# Editing a minibinder against a DUF6471 domain protein

The target was a DUF6471 domain-containing protein from Betaproteobacteria: MSKRGRPIADAGAQQARPTEAQAKLDFEVEADLMLKRHMIRLDWGYQDLAEALKPLGITRTATAINRRINRGNFSAGFLLACLAAMRVEVTLRPEEGQADQAI

The starting design was a 79-residue minibinder: QNSPDTVVKYLDNPSPDEVVEVSKEAFKQGYTKVVLHIKHDDEDMGKEYEEALDDAGIDHDGSIYYEDIISIAVYAPKQ

Modelled complex:
């Protein structure tokens, strides 16, 4: 008979987990909102973003950029290019920096 | 930089007709670009605003929705 243990890690593990497709969509939504928040902060429309991307070597119409962003699954490279065009510095920090083990 | 031909307008739950009229009034005042920051909790209203602008012949590059703000940049007709 098969031995299948499915340990429940803790009380939080009792919550429904998203499917992989839903999890991916959630992160794509976060990336999309990041671009839109900064566009609104700058009082930019897609034409402004298209112009700002040109010095970075990206030549696309405002319509194409609008479609790419609102489709919602753009690449990480495109995300970083748009943030650079908006002069948004990306800084990566571990959330907790916890050292669980002797180093 | 300091005195661009751009104006920013803040609107709270406007009708699509109000969005068109605010844009036209700003164009009459000489602005060539209007950034509409619209407070609305239904992001689907962005499509209604875009359709009204299209019907009025007002150039725009689409709506941006973030939290409860729909932002639309619109442009004066070419002369």
């Amino acid at each position: 008979m098969s031995k299948r243990g499915r340990p429940i890690a803790d009380a939080g593990a009792q919550q429904a987990r998203p499917t992989e497709a839903q999890a991916k969509l959630d992160f794509e939504v976060e990336a999309d909102l990041m671009l839109k928040r900064h566009m609104i902060r700058l009082d930019w429309g897609y034409q402004d973003l298209a112009e700002a991307l040109k010095p970075l070597g990206i030549t696309r119409t405002a319509t194409a950029i609008n479609r790419r962003i609102n489709r919602g699954n753009f690449s990480a490279g495109f995300l970083l290019a748009c943030l650079a065009a908006m002069r948004v510095e990306v800084t990566l920090r571990p959330e907790e920096g916890q050292a669980d083990q002797a180093i | 930089q300091n005195s661009p031909d751009t104006v920013v307008k803040y609107l709270d739950n406007p009708s699509p007709d109000e969005v068109v009229e605010v844009s036209k009034e700003a164009f009459k005042q000489g602005y060539t670009k209007v950034v509409l920051h619209i407070k609305h909790d239904d992001e689907d209203m962005g499509k209604e605003y875009e359709e009204a602008l299209d019907d009025a012949g007002i150039d725009h590059d689409g709506s941006i929705y973030y939290e409860d703000i729909i932002s639309i940049a619109v442009y004066a007709p070419k002369q």

The target's site combined helical residues (Leu33, Lys36, Arg37, Met39, Ile40, Leu42, Tyr46, Gln47, Asp48, Ala62 and Asn66) with a short strand from Asp43 to Gly45. The binder met it mainly with side chains from its own strands. Every structure and outcome described here was computed, and none was measured. Each round tested an edit on the best design so far, called the working design.

## Round 1: E67D

E67D shortened an acidic binder loop residue, Glu67, which had no lasting contact with the target. The variant's predicted grip tightened, and it became the working design.

Asp67 made no lasting contact either, and the backbone of binder Asp61 lost a hydrogen bond to target Asn66. The contacts did not explain the gain.

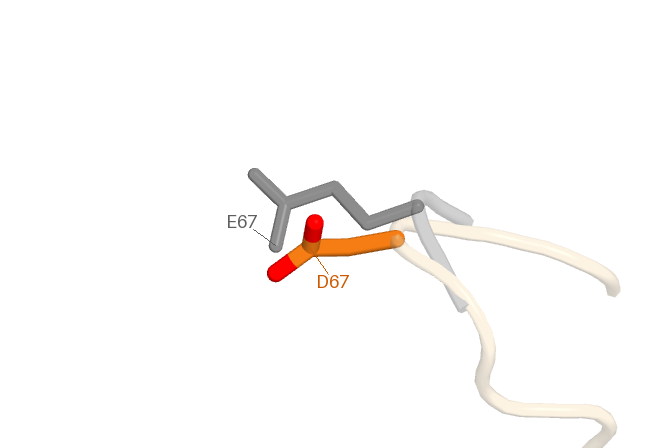
E67D, with the old side chain gray and the new one orange; target residues, blue in these close-ups, are too distant to appear here. In every panel, a dashed line is a polar contact in that particular model; only those that persist from model to model count as bonds in the text.

## Round 2: D61S

Binder Asp61, in a loop, lay against target Gly45, Tyr46 and Gln47, close to the like charge of Asp48. It hydrogen-bonded to the backbone of Tyr46 and Gln47 and to the Gln47 side chain. D61S was predicted to reduce binding sharply.

The variant could not be placed reliably on the target. Serine's short hydroxyl probably could not reproduce the carboxylate's hydrogen bonds.

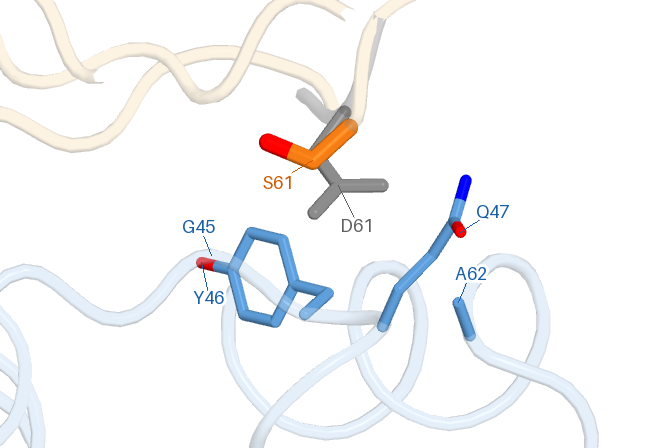
D61S overlaid on the earlier pose, with target Gly45, Tyr46, Gln47 and Ala62.

## Round 3: K39R

K39R exchanged one positive side chain for another in the binder's second strand, where Lys39 made no regular target contact. When it was modeled, the complex was greatly destabilized.

No trustworthy arrangement emerged, and the contacts gave no reason why so conservative an edit should cost so much.

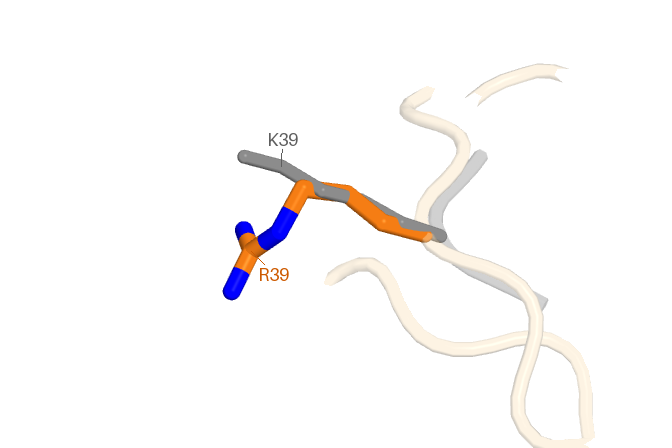
K39R, with no target residue near enough to draw.

## Round 4: A73T

Ala73, in the binder's fourth strand, only grazed target Gly45. Predictions for A73T suggested much poorer binding.

The binder's position became uncertain. Threonine branches close to the backbone and may have needed more room than this spot offered.

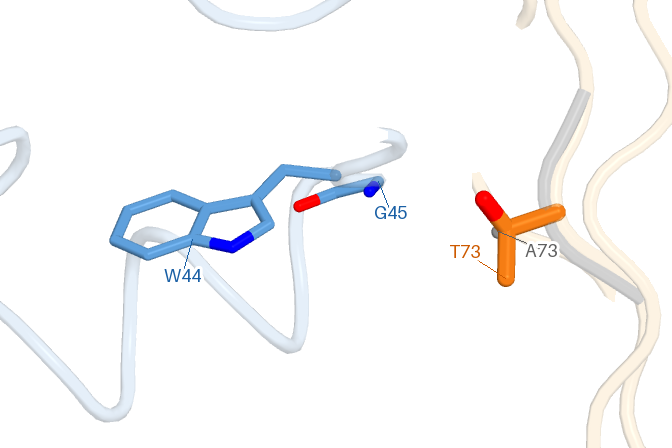
A73T overlaid on the earlier pose, with target Trp44 and Gly45.

## Round 5: T32K

T32K put a positive charge on a binder loop where Thr32 did not engage the target. The predicted grip neither tightened nor loosened appreciably, and the working design kept threonine.

Lys32 also stayed clear of the target, presumably facing solvent.

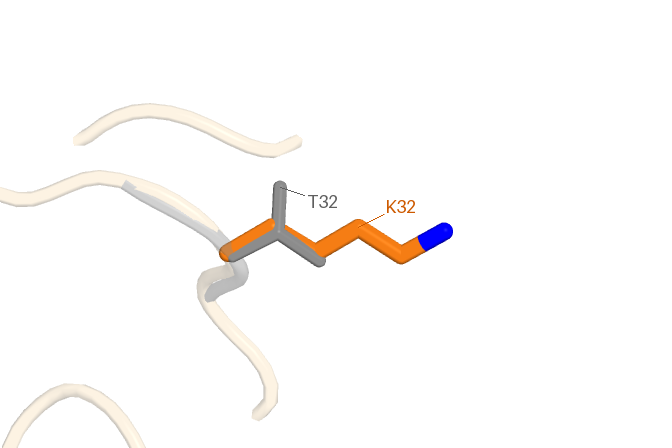
T32K, with no target residue in range.

## Round 6: D61N

D61N kept the shape of binder Asp61, which hydrogen-bonded to target Tyr46 and Gln47, but removed its charge. The predicted result was a steep fall in binding.

As with serine, no dependable complex was found. Asparagine replaces an acceptor oxygen with a donor group, so the two edits together suggested that this site needed the carboxylate itself, despite target Asp48 nearby.

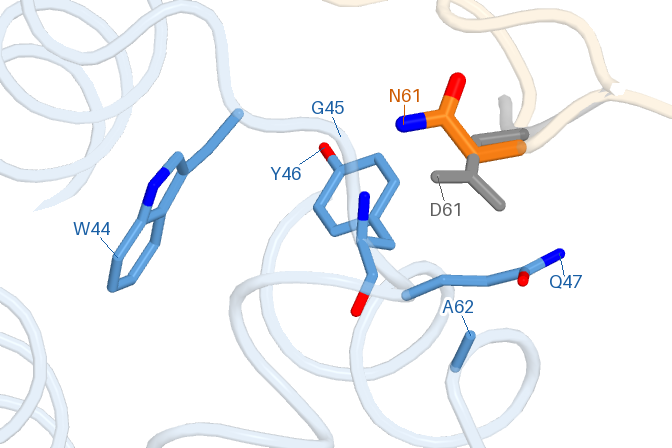
D61N overlaid on the earlier pose, with target Trp44 through Gln47 and Ala62.

## Round 7: I64N

Ile64, in the binder's third strand, nestled against target Lys36, Met39, Ile40 and Tyr46. Modeling I64N left the complex far less stable.

The variant had no convincing placement. That patch is largely nonpolar, counting the lysine's carbon chain, and an amide would probably give up water there with little in return.

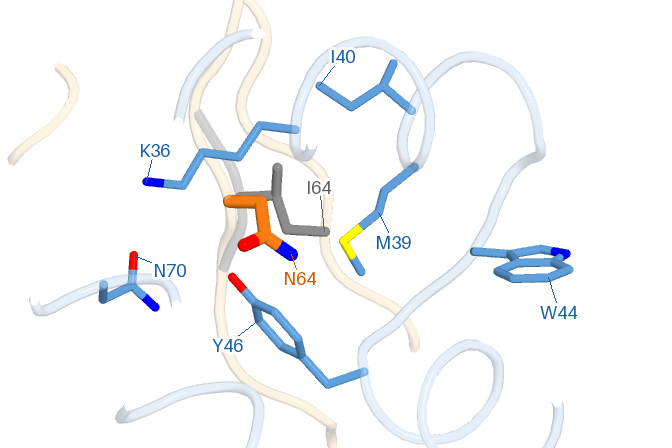
I64N overlaid on the earlier pose, with target residues including Lys36, Met39, Ile40 and Tyr46.

## Round 8: H37E

His37, in the binder's second strand, rested on target Ile40 and hydrogen-bonded to Asp43. Computation pointed to much weaker binding for H37E.

How the variant would sit was unresolved. Glutamate likely removed a hydrogen-bond donor while setting a negative charge against target Asp43.

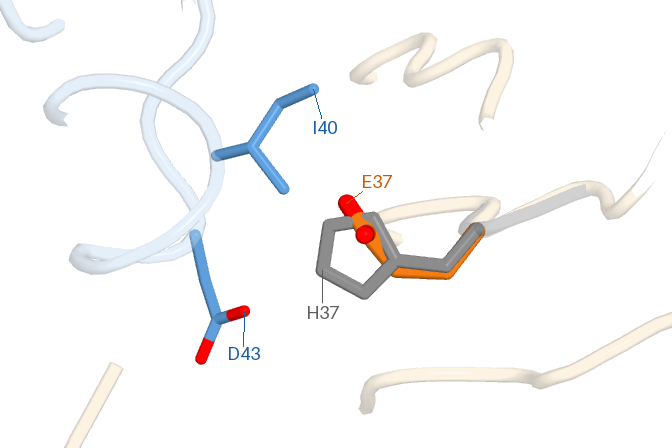
H37E overlaid on the earlier pose, with target Ile40 and Asp43.

## Round 9: G62S

G62S added a side chain at binder Gly62, a loop residue that brushed target Tyr46 and Asn66. The predicted grip loosened greatly.

Ser62 formed a hydrogen bond to target Asn66, but neighboring binder Asp61 lost its packing and side-chain hydrogen bond with target Gln47. Adding a side chain may have disturbed the loop enough to outweigh the new bond.

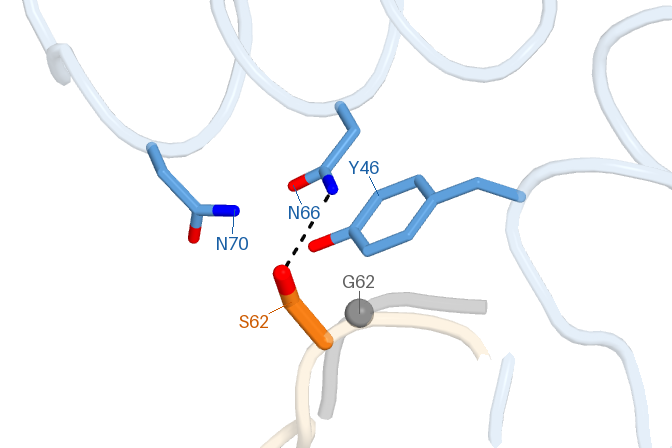
G62S, with target Tyr46, Asn66 and Asn70.

## Round 10: V8S

Val8, in the binder's first strand, leaned on target Asp43. V8S was predicted to weaken binding severely.

No reliable pose resulted. Valine suits strands well, and a polar replacement may have cost both strand stability and snug contact.

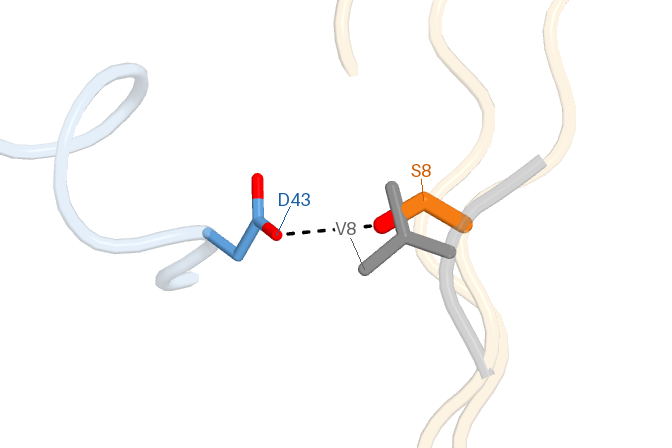
V8S, with target Asp43.

## Round 11: G62L

G62L placed a bulky, nonpolar group at binder Gly62, which lightly touched target Tyr46 and Asn66. In the model, the complex was strongly destabilized.

The binder found no well-defined position. Together with serine, this suggested that the loop needed glycine's small size or its backbone freedom.

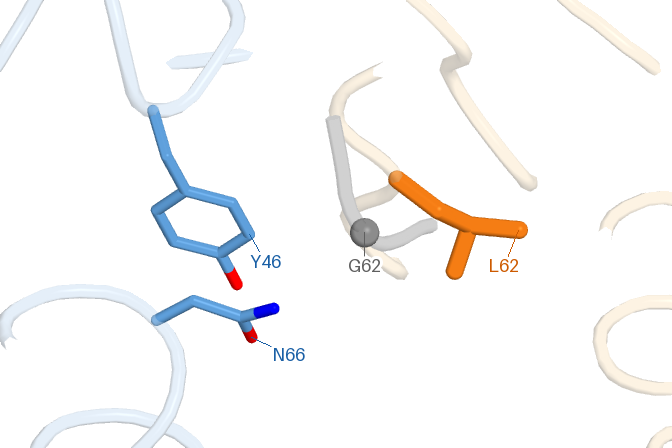
G62L overlaid on the earlier pose, with target Tyr46 and Asn66.

## Round 12: A73Q

A73Q lengthened binder Ala73, which just reached target Gly45. The calculation suggested far poorer binding.

Gln73 lay against target Trp44 and Gly45 and hydrogen-bonded to the Asp43 backbone, while binder Asp61 regained its backbone bond to target Asn66. However, binder Val8 came away from target Asp43. Like threonine, glutamine may have been too large to let the surfaces settle together.

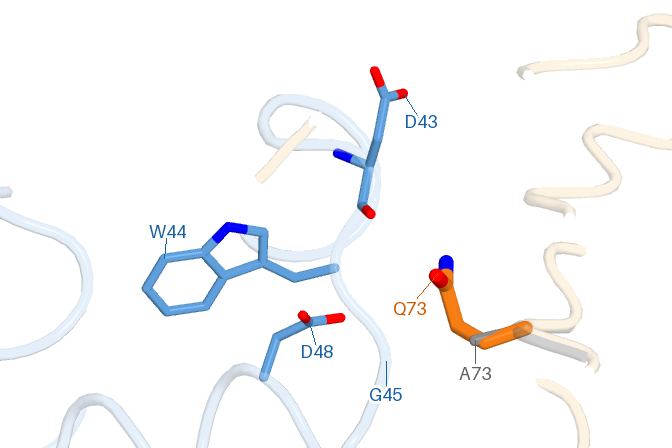
A73Q, with target Asp43, Trp44, Gly45 and Asp48.

## Round 13: I64E

I64E introduced a charge where binder Ile64 contacted target Lys36, Met39, Ile40 and Tyr46. The predicted hold on the target slackened drastically.

The placement was again unreliable. Any attraction to target Lys36 apparently could not pay for burying a carboxylate, consistent with the nonpolar preference inferred from asparagine.

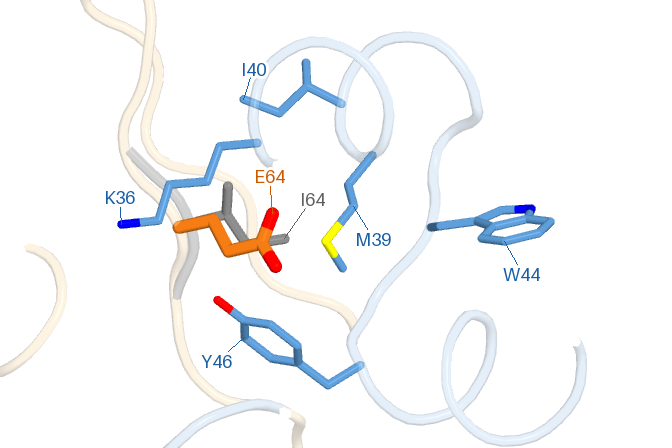
I64E overlaid on the earlier pose, with target Lys36, Met39, Ile40, Trp44 and Tyr46.

## Round 14: D59R

D59R reversed the charge of binder Asp59, a loop residue in faint contact with target Gln47. The prediction was reduced binding.

Arg59 found no stable partner, and binder Asp61 lost its hydrogen bond to the target Gln47 side chain. Asp61 recovered its backbone bond to target Asn66, and binder Tyr66 gained contact with target Ile40. The loosened hold on Gln47 may have mattered more than either addition.

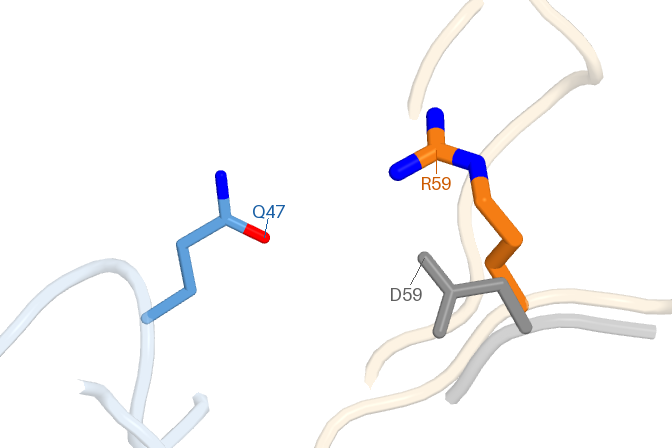
D59R, with target Gln47.

## Round 15: Y65F

Y65F removed the hydroxyl from Tyr65, a residue of the binder's third strand that skimmed target Lys36. The modeled complex lost much of its stability.

Phe65 lightly touched target Leu33 and Lys36, and binder Asp61 regained its backbone bond to target Asn66. These small changes did not account for the loss.

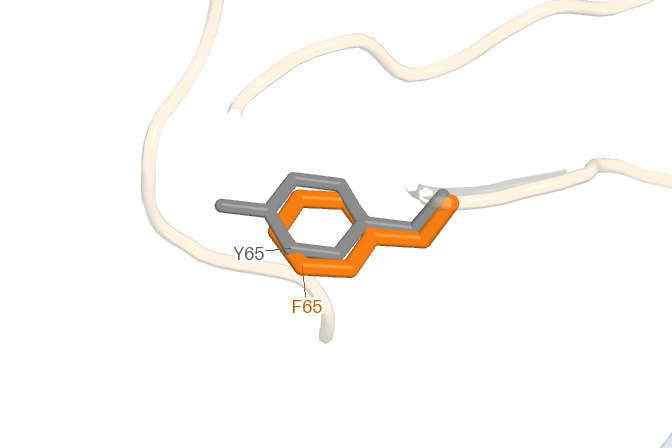
Y65F, with no target residue close enough to show.

## Round 16: Y65Q

Y65Q swapped the ring of binder Tyr65, marginally in contact with target Lys36, for a flexible amide. Modeling indicated much poorer binding.

The contacts changed just as they had with phenylalanine and again offered no explanation. Since neither an aromatic ring nor a polar group sufficed, the whole tyrosine may have supported the binder's own structure.

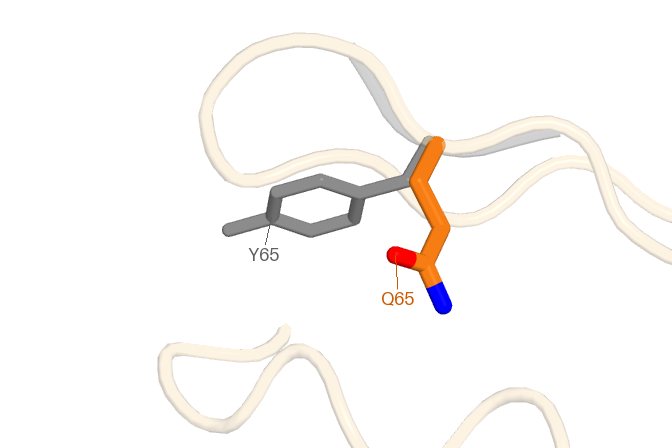
Y65Q, with no target residue within drawing distance.

## Round 17: Y66A

Y66A trimmed binder Tyr66, in the third strand, whose ring lay against target Leu33 and Arg37. The predicted grip tightened greatly, and this variant, which retained E67D, became the working design.

Ala66 only brushed target Leu33, Lys36, Arg37 and Ile40, but binder Asp67 now formed a salt bridge with Arg37. Removing the ring plausibly let these opposite charges meet. Y66A was not tested with the original Glu67, so its dependence on aspartate remained unknown.

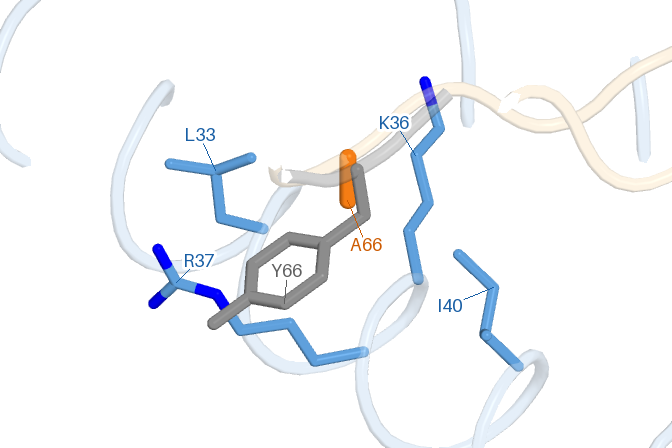
Y66A, with target Leu33, Lys36, Arg37 and Ile40.

## Round 18: N2H

Asn2, in a loop at the binder's amino terminus, hydrogen-bonded to target Asp43. N2H was predicted to leave binding essentially unchanged and was not carried forward.

His2 had no persistent target contact. The lost bond was probably worth little, as is common near a mobile chain end.

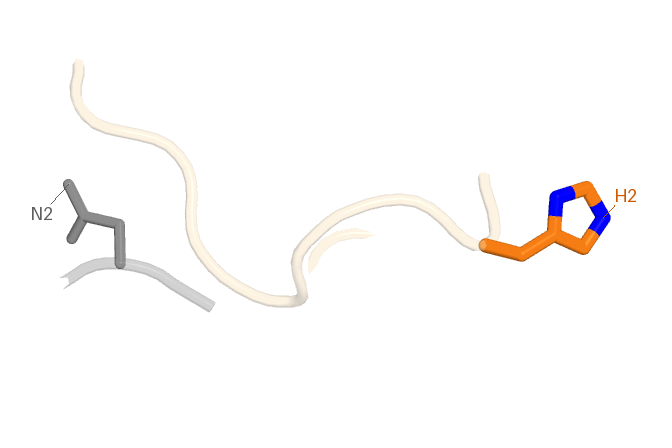
N2H, with the old binder overlaid on the new pose and no target residue near enough to draw.

## Round 19: V8N

V8N put an amide in place of binder Val8, which sat against target Asp43. When it was modeled, the complex was heavily destabilized.

No credible placement emerged. As with serine, the likely cost was losing a branched, nonpolar strand residue, even though it faced a charged partner.

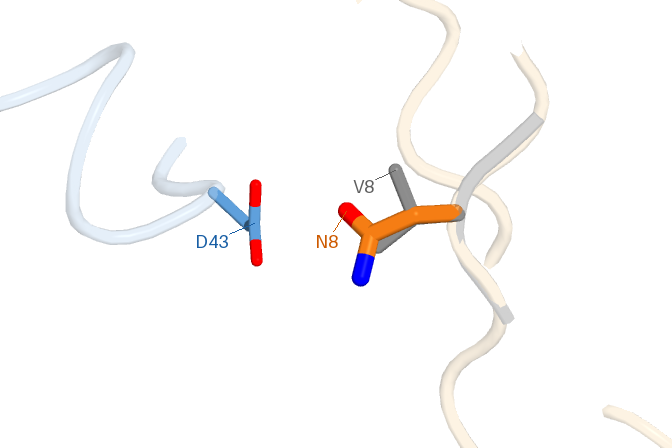
V8N overlaid on the earlier pose, with target Asp43.

## The final design

The best design carried E67D/Y66A. It had a confidently modeled interface and was predicted to bind far better than the start.

Its sequence was: QNSPDTVVKYLDNPSPDEVVEVSKEAFKQGYTKVVLHIKHDDEDMGKEYEEALDDAGIDHDGSIYADDIISIAVYAPKQ

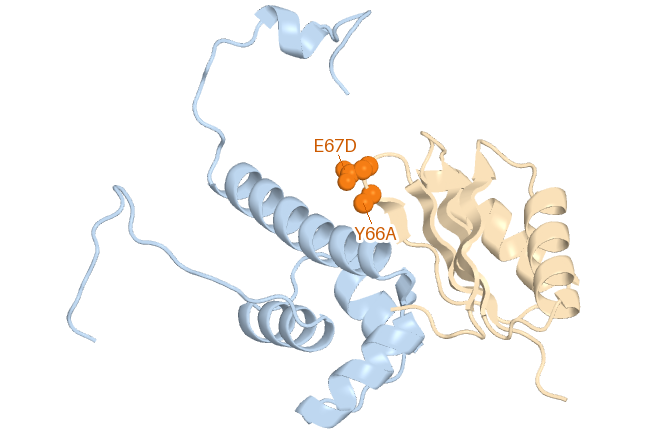
The final complex, with the target pale blue, the binder pale orange and the side chains changed from the start as orange spheres.

## What this target wants from a binder

The predictions favored aspartate at binder position 61 to hydrogen-bond with target Tyr46 and Gln47, and nonpolar Ile64 against target Lys36, Met39, Ile40 and Tyr46. Around target Asp43, they favored binder His37 as a hydrogen-bond partner and Val8 for packing. At target Arg37, they preferred a small binder residue at 66 beside Asp67, which supplied a salt bridge.

Other contacts were present but never tested by an edit: binder Lys33 paired with target Asp48, Val35 met Asp43, Ile69 and Ser71 covered Ile40, and Tyr75 lay against Gln47.

The predictions argued against enlarging binder Gly62 or Ala73, even when that added hydrogen bonds, and against polar residues at 8 or 64, an acid at 37 or arginine at 59. They also favored keeping binder Lys39 and Tyr65, for reasons the contacts did not reveal. Binder positions 2 and 32 tolerated the substitutions tried, with no predicted benefit.